Ranking antibody variants against archaeal ribosomal protein eS6

The target is small ribosomal subunit protein eS6, from Archaea: MEIKLVISDPSSGKAHQFELKDEKARIFLGKKIGDTVDLTPIGFPGYKVKITGGSDKDGFPMRKDVQGTGRRRILLSSGPGYRPREKGIRKRKTVRGNTISEEIVQVNVKVIESGEKSLEELRGG

The starting antibody Fv, numbered sequentially along each chain: VH: QVQLQQSGPRLVRPSQTLSLTCAISGDSISNASVLWSWIRQSPSRGLEWLGRTTGYTPRYNDYAVSVKSRITVNPDTSRNQFTLQLNSVTPEDTALYYCARIEVSLFSPPKEYWGQGTLVTVSS VL: QSALTQPASVSGSPGQSITISCTGTSSDVRGFRLVSWYQQHPDKAPKVLLYDVSNRPSGVSSRFSGSKSGNTASLTISGLQAEDQADYHCSSLDGNAKLVFGGGTKLTVL

The two are predicted to dock like this:
């Protein structure tokens, strides 16, 4: 299992990408959008993050309001998976549920507690 | 080379505080990639993780639920050491106590070092 | 109750392969991550044999291997030798990043 972990830091306004493999990536299995995860055990001492989204192997975005691990076609007005050019137009789009499975290849999180080392320092290091 | 040297009393009376020290050589307690940890071992419970600290901030302190109300782990950056305090001990706290350097890292294999162990007996 | 279950003892003859299991409870599957294995000889501190399920630290024999399937991790020792007689412990992180250990397994080499 491999995922791209995208960590958004609200304090700096920047995002950082990290590749996680195998058992380090598997810490996210079964987690949902909105869950808090302590990243200390996988090499981010002191970092706590909140899952904000992600995408599956075919690029379908996860949505908080869709339960489970599977893909579903739902009627969307806006948000992840659909950006209309005109207000009020709705379309059926395929999205991924809110729960992380082995088919997820990108996990987006935001920092809620920072560690002593900056994310830039951890990436370089 | 990293070494952990333990010191402290081997006999503690019930209701007193058990206090142990782990001195670090070959590394700094301020190393932010390291969880400075205490683990004990007894015949009845085997190995039991008690807690950990980091050298810079107490928000990285974490303790096992079974001892959380009685335990404190403190870094001492000036002496390059860390301590265990376990309050209100009972004979069930009799064990072989270890300190350990547990490294967390994304990029390199973690290196783990344990102290020599201190057998602490809690008895009248 | 122990979060990780190991057999109390296991035995084998020199040259054989043996496997020691480490099982998390079915209710705590999320806490069974980043499994490590330790070897402990009498009167010695535990030493890490494997970390992150299957990775060997420098200096650990390739006779030691690890795997994980579902809620069970396994330590396999191939080409069993007399010096392998020791206690073996598994550990993992639970869902709150707390370290837990198995009850330990005594290996006897016959």
């Amino acid at each position: 299992m491999e995922i791209k972990l995208v960590i958004s830091d609200p304090s700096s306004g920047k995002a950082h990408q990290f590749e996680l493999k195998d058992e380090k990536a598997r810490i996210f299995l079964g987690k949902k959008i909105g869950d808090t995860v302590d990243l200390t055990p996988i090499g981010f001492p002191g970092y706590k993050v909140k899952i904000t989204g992600g995408s599956d192997k075919d690029g379908f975005p996860m949505r908080k309001d869709v339960q489970g691990t599977g893909r579903r076609r739902i009627l969307l007005s806006s948000g992840p998976g659909y950006r209309p050019r005109e207000k009020g137009i709705r379309k059926r789009k395929t999205v991924r549920g809110n729960t992380i499975s082995e088919e997820i290849v990108q996990v987006n999180v935001k920092v809620i507690e920072s560690g002593e080392k900056s994310l830039e320092e951890l990436r370089g290091g | 080379q990293v070494q952990l040297q333990q010191s402290g009393p081997r006999l503690v009376r019930p209701s007193q505080t058990l206090s142990l020290t782990c001195a670090i050589s070959g590394d700094s307690i301020s190393n932010a990639s390291v969880l400075w940890s205490w683990i004990r071992q007894s015949p009845s419970r085997g190995l039991e993780w008690l807690g950990r600290t980091t050298g810079y901030t107490p928000r990285y302190n974490d303790y096992a639920v079974s001892v959380k109300s009685r335990i404190t782990v403190n870094p001492d950056t000036s002496r390059n050491q860390f301590t265990l305090q376990l309050n209100s001990v009972t004979p069930e706290d009799t064990a072989l106590y270890y300190c350990a350097r547990i490294e967390v890292s994304l990029f390199s294999p973690p290196k783990e070092y344990w102290g020599q162990g201190t057998l602490v007996t809690v008895s009248s | 109750q122990s979060a990780l279950t190991q057999p109390a003892s296991v035995s084998g003859s020199p040259g054989q392969s043996i496997t020691i299991s480490c099982t998390g409870t079915s209710s705590d599957v999320r806490g069974f991550r980043l499994v490590s294995w330790y070897q402990q000889h009498p009167d010695k501190a535990p030493k890490v044999l494997l970390y992150d399920v299957s990775n060997r630290p420098s200096g650990v024999s390739s006779r030691f291997s690890g795997s994980k399937s579902g809620n069970t991790a396994s330590l396999t020792i191939s080409g069993l030798q007399a010096e392998d007689q020791a206690d073996y412990h598994c550990s993992s992180l639970d869902g709150n990043a707390k370290l837990v250990f198995g009850g330990g397994t005594k290996l006897t080499v016959l």

All structures and outcomes here are computed predictions, plausible but unverified by measurement.

Q: What is the net effect on binding of leucine in place of light Arg33?

A: A large predicted gain. Both side chains rest against the target's helical Arg26 and Ile27 from CDR-L1, but leucine probably suits them better, offering a nonpolar surface without putting a positive charge beside Arg26. Elsewhere, heavy Tyr56 gains a hydrogen bond to the target's Pro45 backbone. This variant becomes the parent sequence.

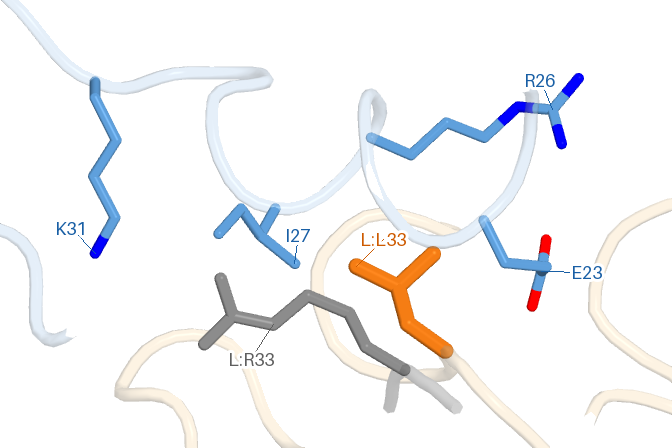
Leucine (orange) in place of light Arg33 (gray), with target Glu23, Arg26, Ile27 and Lys31 in blue. The close-ups each come from a single predicted structure, whose polar contacts are dashed; the text goes by what most predictions agree on, which may be fewer bonds.

Q: Threonine in place of heavy Ser105: good idea or bad idea?

A: Neither, really; predicted binding holds steady. This CDR-H3 residue hydrogen-bonds to target Lys24 through its backbone, which threonine does equally well. The parent keeps serine.

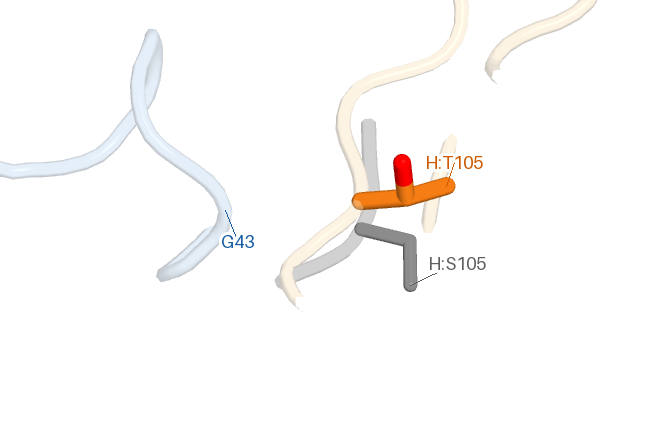
Threonine in place of heavy Ser105, with target Gly43.

Q: With glutamate in place of heavy Pro58 and leucine in place of light Phe32, is the antibody a weaker or stronger partner?

A: Apparently neither, in the model. Heavy 58, in CDR-H2, loses a faint touch on target Ser114, while light 32, in CDR-L1, still only grazes target Glu23. Heavy Arg52 gains a salt bridge to target Asp38, but heavy Ala32 and Tyr56 lose contacts, perhaps offsetting it. Neither swap is kept.

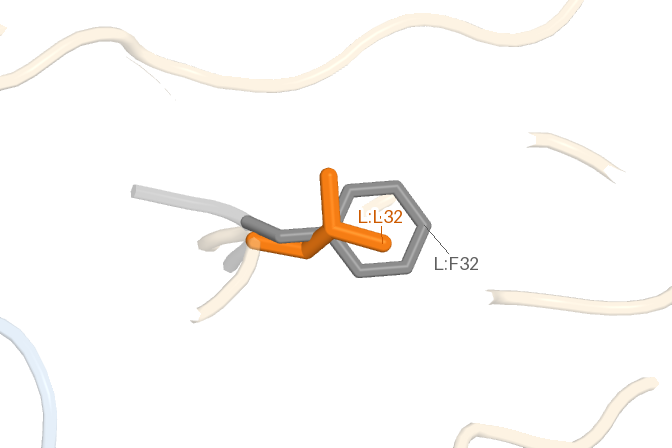
Leucine in place of light Phe32, with no target residue near enough to draw.

Q: Is lysine in place of heavy Tyr60 bad news for binding?

A: No, the prediction is neutral. The CDR-H2 tyrosine hydrogen-bonds to target Asp38 and lies against Asp38, Thr40 and Gly46. Lysine exchanges all that for a salt bridge to target Glu113, seemingly an even trade. The parent stands.

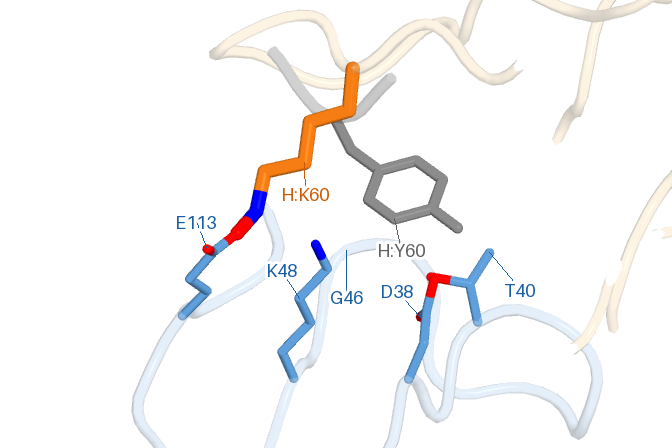
Lysine in place of heavy Tyr60, with target Asp38, Thr40, Gly46, Lys48 and Glu113.

Q: Is asparagine in place of light Val53 an upgrade?

A: No, a predicted downgrade. Valine in CDR-L2 sits against target Glu23, whereas the more polar asparagine finds no lasting contact. The antibody shifts on the target, and heavy Ala32 and Ser33 let go of target Lys117. That small nonpolar contact may help position the whole Fv, and valine stays.

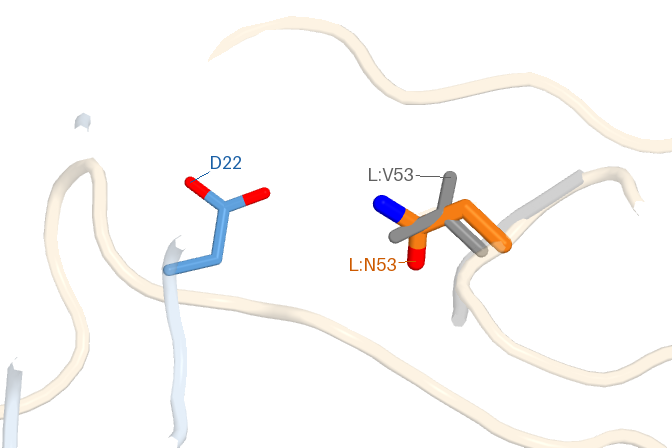
Asparagine in place of light Val53, with target Asp22 and the old binder laid onto the new pose.

Q: Imagine the parent sequence with only tyrosine in place of light Phe32. How does its affinity compare?

A: It is predicted to be lower. The faint touch on target Glu23 disappears, and nearby light Arg30 comes away from target Leu29 and Gly30. The added hydroxyl may disturb how CDR-L1 sits, though the direct contacts explain little. The swap is dropped.

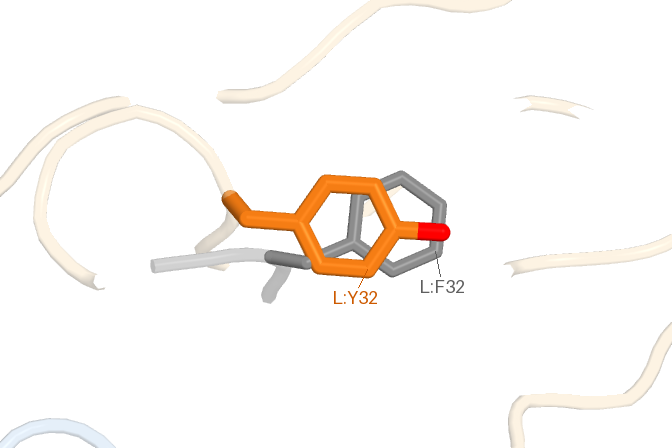
Tyrosine in place of light Phe32, with no target residue in drawing range.

Q: What is the net effect of leucine in place of heavy Thr54?

A: A gain in predicted binding. Threonine has no regular partner on the target, while leucine reaches from CDR-H2 to target Pro45. Covering that nonpolar ring plausibly helps, as may a new salt bridge from heavy Arg52 to target Asp38, although heavy Tyr56 and Tyr60 give up hydrogen bonds. The swap joins the parent sequence.

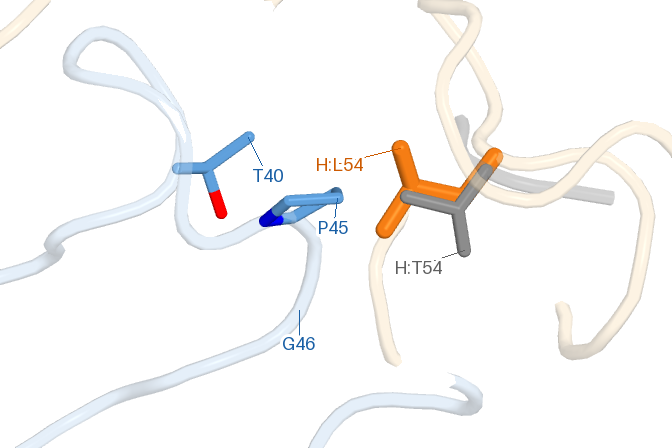
Leucine in place of heavy Thr54, with target Thr40, Pro45 and Gly46.

Q: Serine in place of heavy Ala32, with proline in place of light Leu34: good idea or bad idea?

A: Bad idea; predicted binding drops sharply. In CDR-H1, alanine nestles against target Glu116 and Lys117, while serine only skims Pro45 and Lys117. In CDR-L1, proline loses leucine's packing and backbone hydrogen bond with target Glu23, possibly because it has no amide hydrogen to donate. This round cannot divide the blame, and both swaps are dropped.

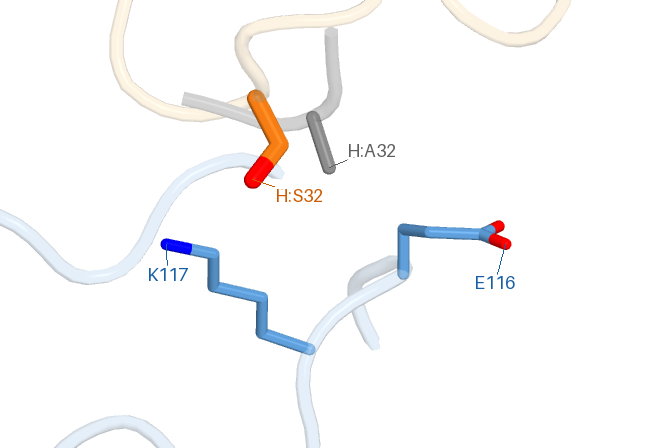
Serine in place of heavy Ala32, with target Glu116 and Lys117.

Q: Does leucine in place of heavy Tyr56 make a weaker or stronger partner?

A: Neither, by the prediction. The CDR-H2 tyrosine leans on target Glu116 and hydrogen-bonds to its backbone, while leucine hardly reaches it. Heavy Arg52 also loses its salt bridge, so these contacts seem dispensable. The parent is unchanged.

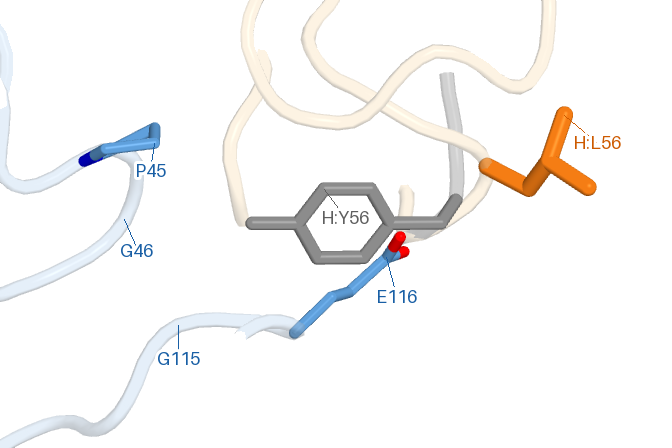
Leucine in place of heavy Tyr56, with target Pro45, Gly46, Gly115 and Glu116.

Q: Is lysine in place of heavy Thr57, together with tyrosine in place of light Leu93, bad news?

A: No, good news: predicted binding rises. Heavy 57, in CDR-H2, has no lasting target contact before or after. Light 93, in CDR-L3, stays against target Pro41, and aromatic rings often stack well on proline. Light Leu34 now meets Pro41 too, and light Ala97 reaches target Asp38. A snugger fit there is plausible, but neither swap is tested alone. Both enter the parent sequence.

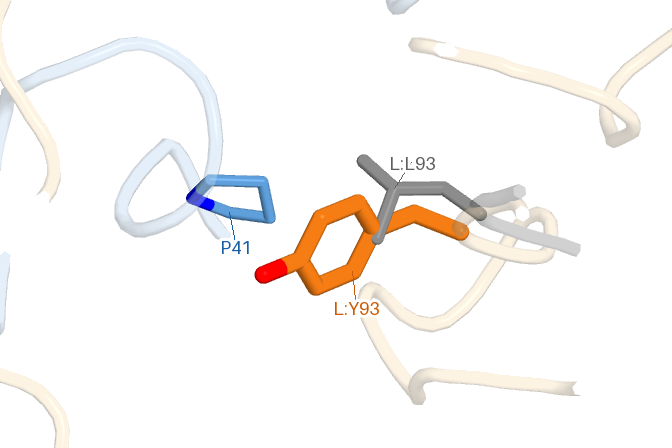
Tyrosine in place of light Leu93, with target Pro41.

Q: Is asparagine in place of light Asp52 an upgrade?

A: More of a sidegrade, as modelled. The CDR-L2 aspartate just brushes target Glu23 and Lys24, and asparagine brushes only Glu23. Removing a negative charge near a glutamate can help, but this contact is probably too marginal. Aspartate stays.

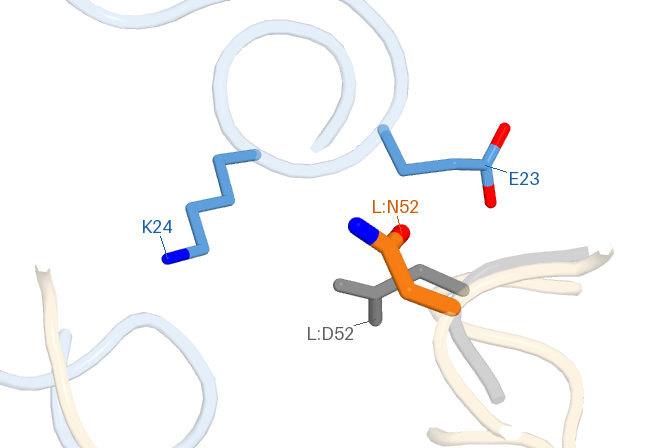
Asparagine in place of light Asp52, with target Glu23 and Lys24.

Q: Imagine lysine in place of heavy Tyr56 and proline in place of heavy Ser105. How does affinity compare with the parent's?

A: Expected affinity is roughly unchanged. Lysine makes only glancing contact with target Glu116, where tyrosine packs, and forms no salt bridge. Proline keeps the backbone hydrogen bond to target Lys24, suggesting that heavy 105 supplies its carbonyl oxygen. Neither swap is carried forward.

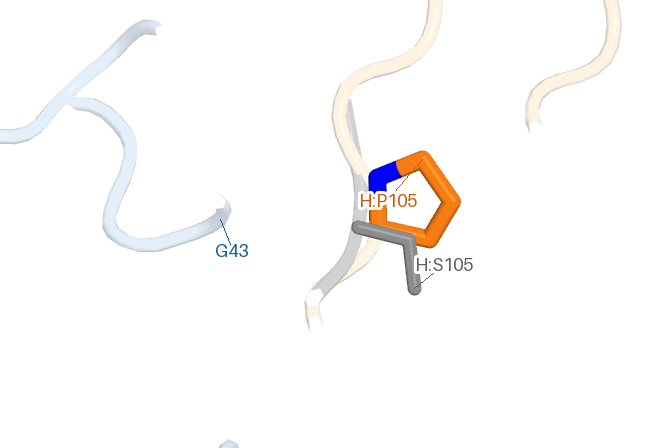
Proline in place of heavy Ser105, with target Gly43.

Q: What is the net effect of tyrosine in place of heavy Ser105?

A: None is predicted. The backbone bond to target Lys24 persists, and the ring adds packing against that lysine without evident benefit. The parent retains serine.

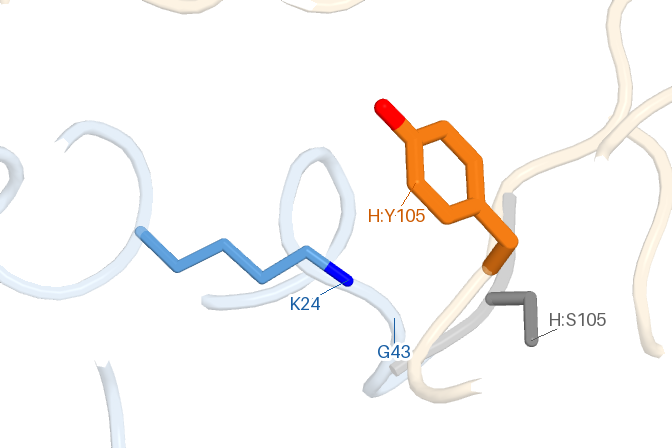
Tyrosine in place of heavy Ser105, with target Lys24 and Gly43.

Q: Histidine in place of heavy Tyr56: good idea or bad idea?

A: Neither; computed binding holds level. The smaller ring lies against target Glu116 as tyrosine does, consistent with a tolerant position. The swap is not adopted.

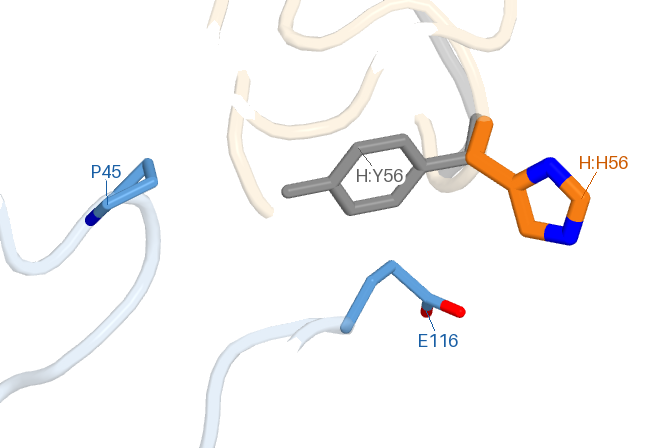
Histidine in place of heavy Tyr56, with target Pro45 and Glu116.

Q: Does tyrosine in place of heavy Leu106 make a weaker or stronger partner?

A: Apparently neither, in the model. The CDR-H3 leucine already meets target Phe18 and Phe44. Tyrosine keeps these, adds target Glu19 and Leu20, and hydrogen-bonds to the Glu19 backbone. Heavy Val104 slips off target Pro41, however, which may cancel the gain. Leucine stays.

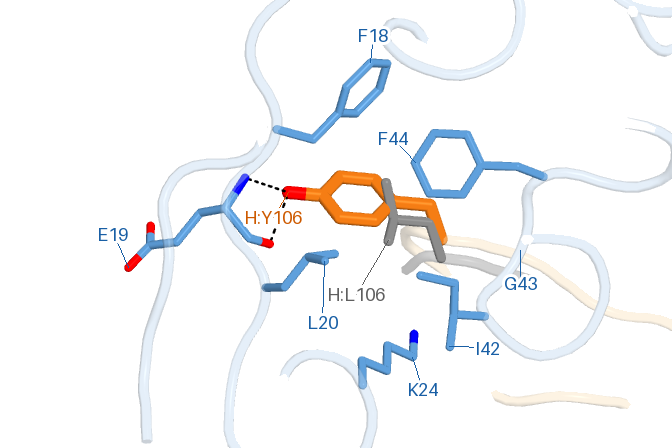
Tyrosine in place of heavy Leu106, with target residues including Phe18, Glu19, Leu20, Lys24 and Phe44.

The best design overall carries leucine in place of light Arg33, tyrosine in place of light Leu93, leucine in place of heavy Thr54 and lysine in place of heavy Thr57. It is predicted to bind far better than the start, with a confidently modelled interface.

Its sequence is: VH: QVQLQQSGPRLVRPSQTLSLTCAISGDSISNASVLWSWIRQSPSRGLEWLGRTLGYKPRYNDYAVSVKSRITVNPDTSRNQFTLQLNSVTPEDTALYYCARIEVSLFSPPKEYWGQGTLVTVSS VL: QSALTQPASVSGSPGQSITISCTGTSSDVRGFLLVSWYQQHPDKAPKVLLYDVSNRPSGVSSRFSGSKSGNTASLTISGLQAEDQADYHCSSYDGNAKLVFGGGTKLTVL

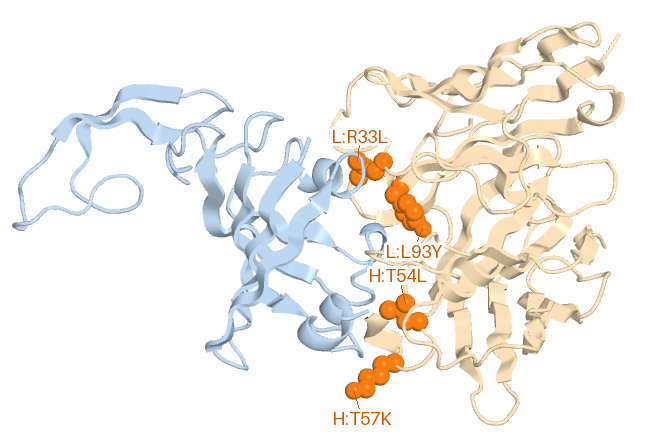
The whole final complex, with the target pale blue, the antibody pale orange and side chains that differ from the start as orange spheres.

So what does this target want? The predictions favor nonpolar side chains at a few places: above all leucine rather than arginine at light 33, beside target Arg26 and Ile27, along with leucine at heavy 54 on target Pro45 and valine at light 53 against target Glu23. They also favor tyrosine at light 93 on target Pro41, at least when paired with heavy Lys57.

In CDR-H3, leucine or tyrosine at heavy 106 covers the target's Phe18 and Phe44, while heavy 105 holds target Lys24 through its backbone with every side chain tried. Heavy 56 is similarly forgiving, and heavy 60 accepts tyrosine or lysine. Extra contacts alone do not ensure better predicted binding.

The predictions argue against asparagine at light 53, tyrosine at light 32, and especially the pairing of serine at heavy 32 with proline at light 34. Each loosens the light chain's contact with target Glu23, which suggests that this part of the interface is worth preserving.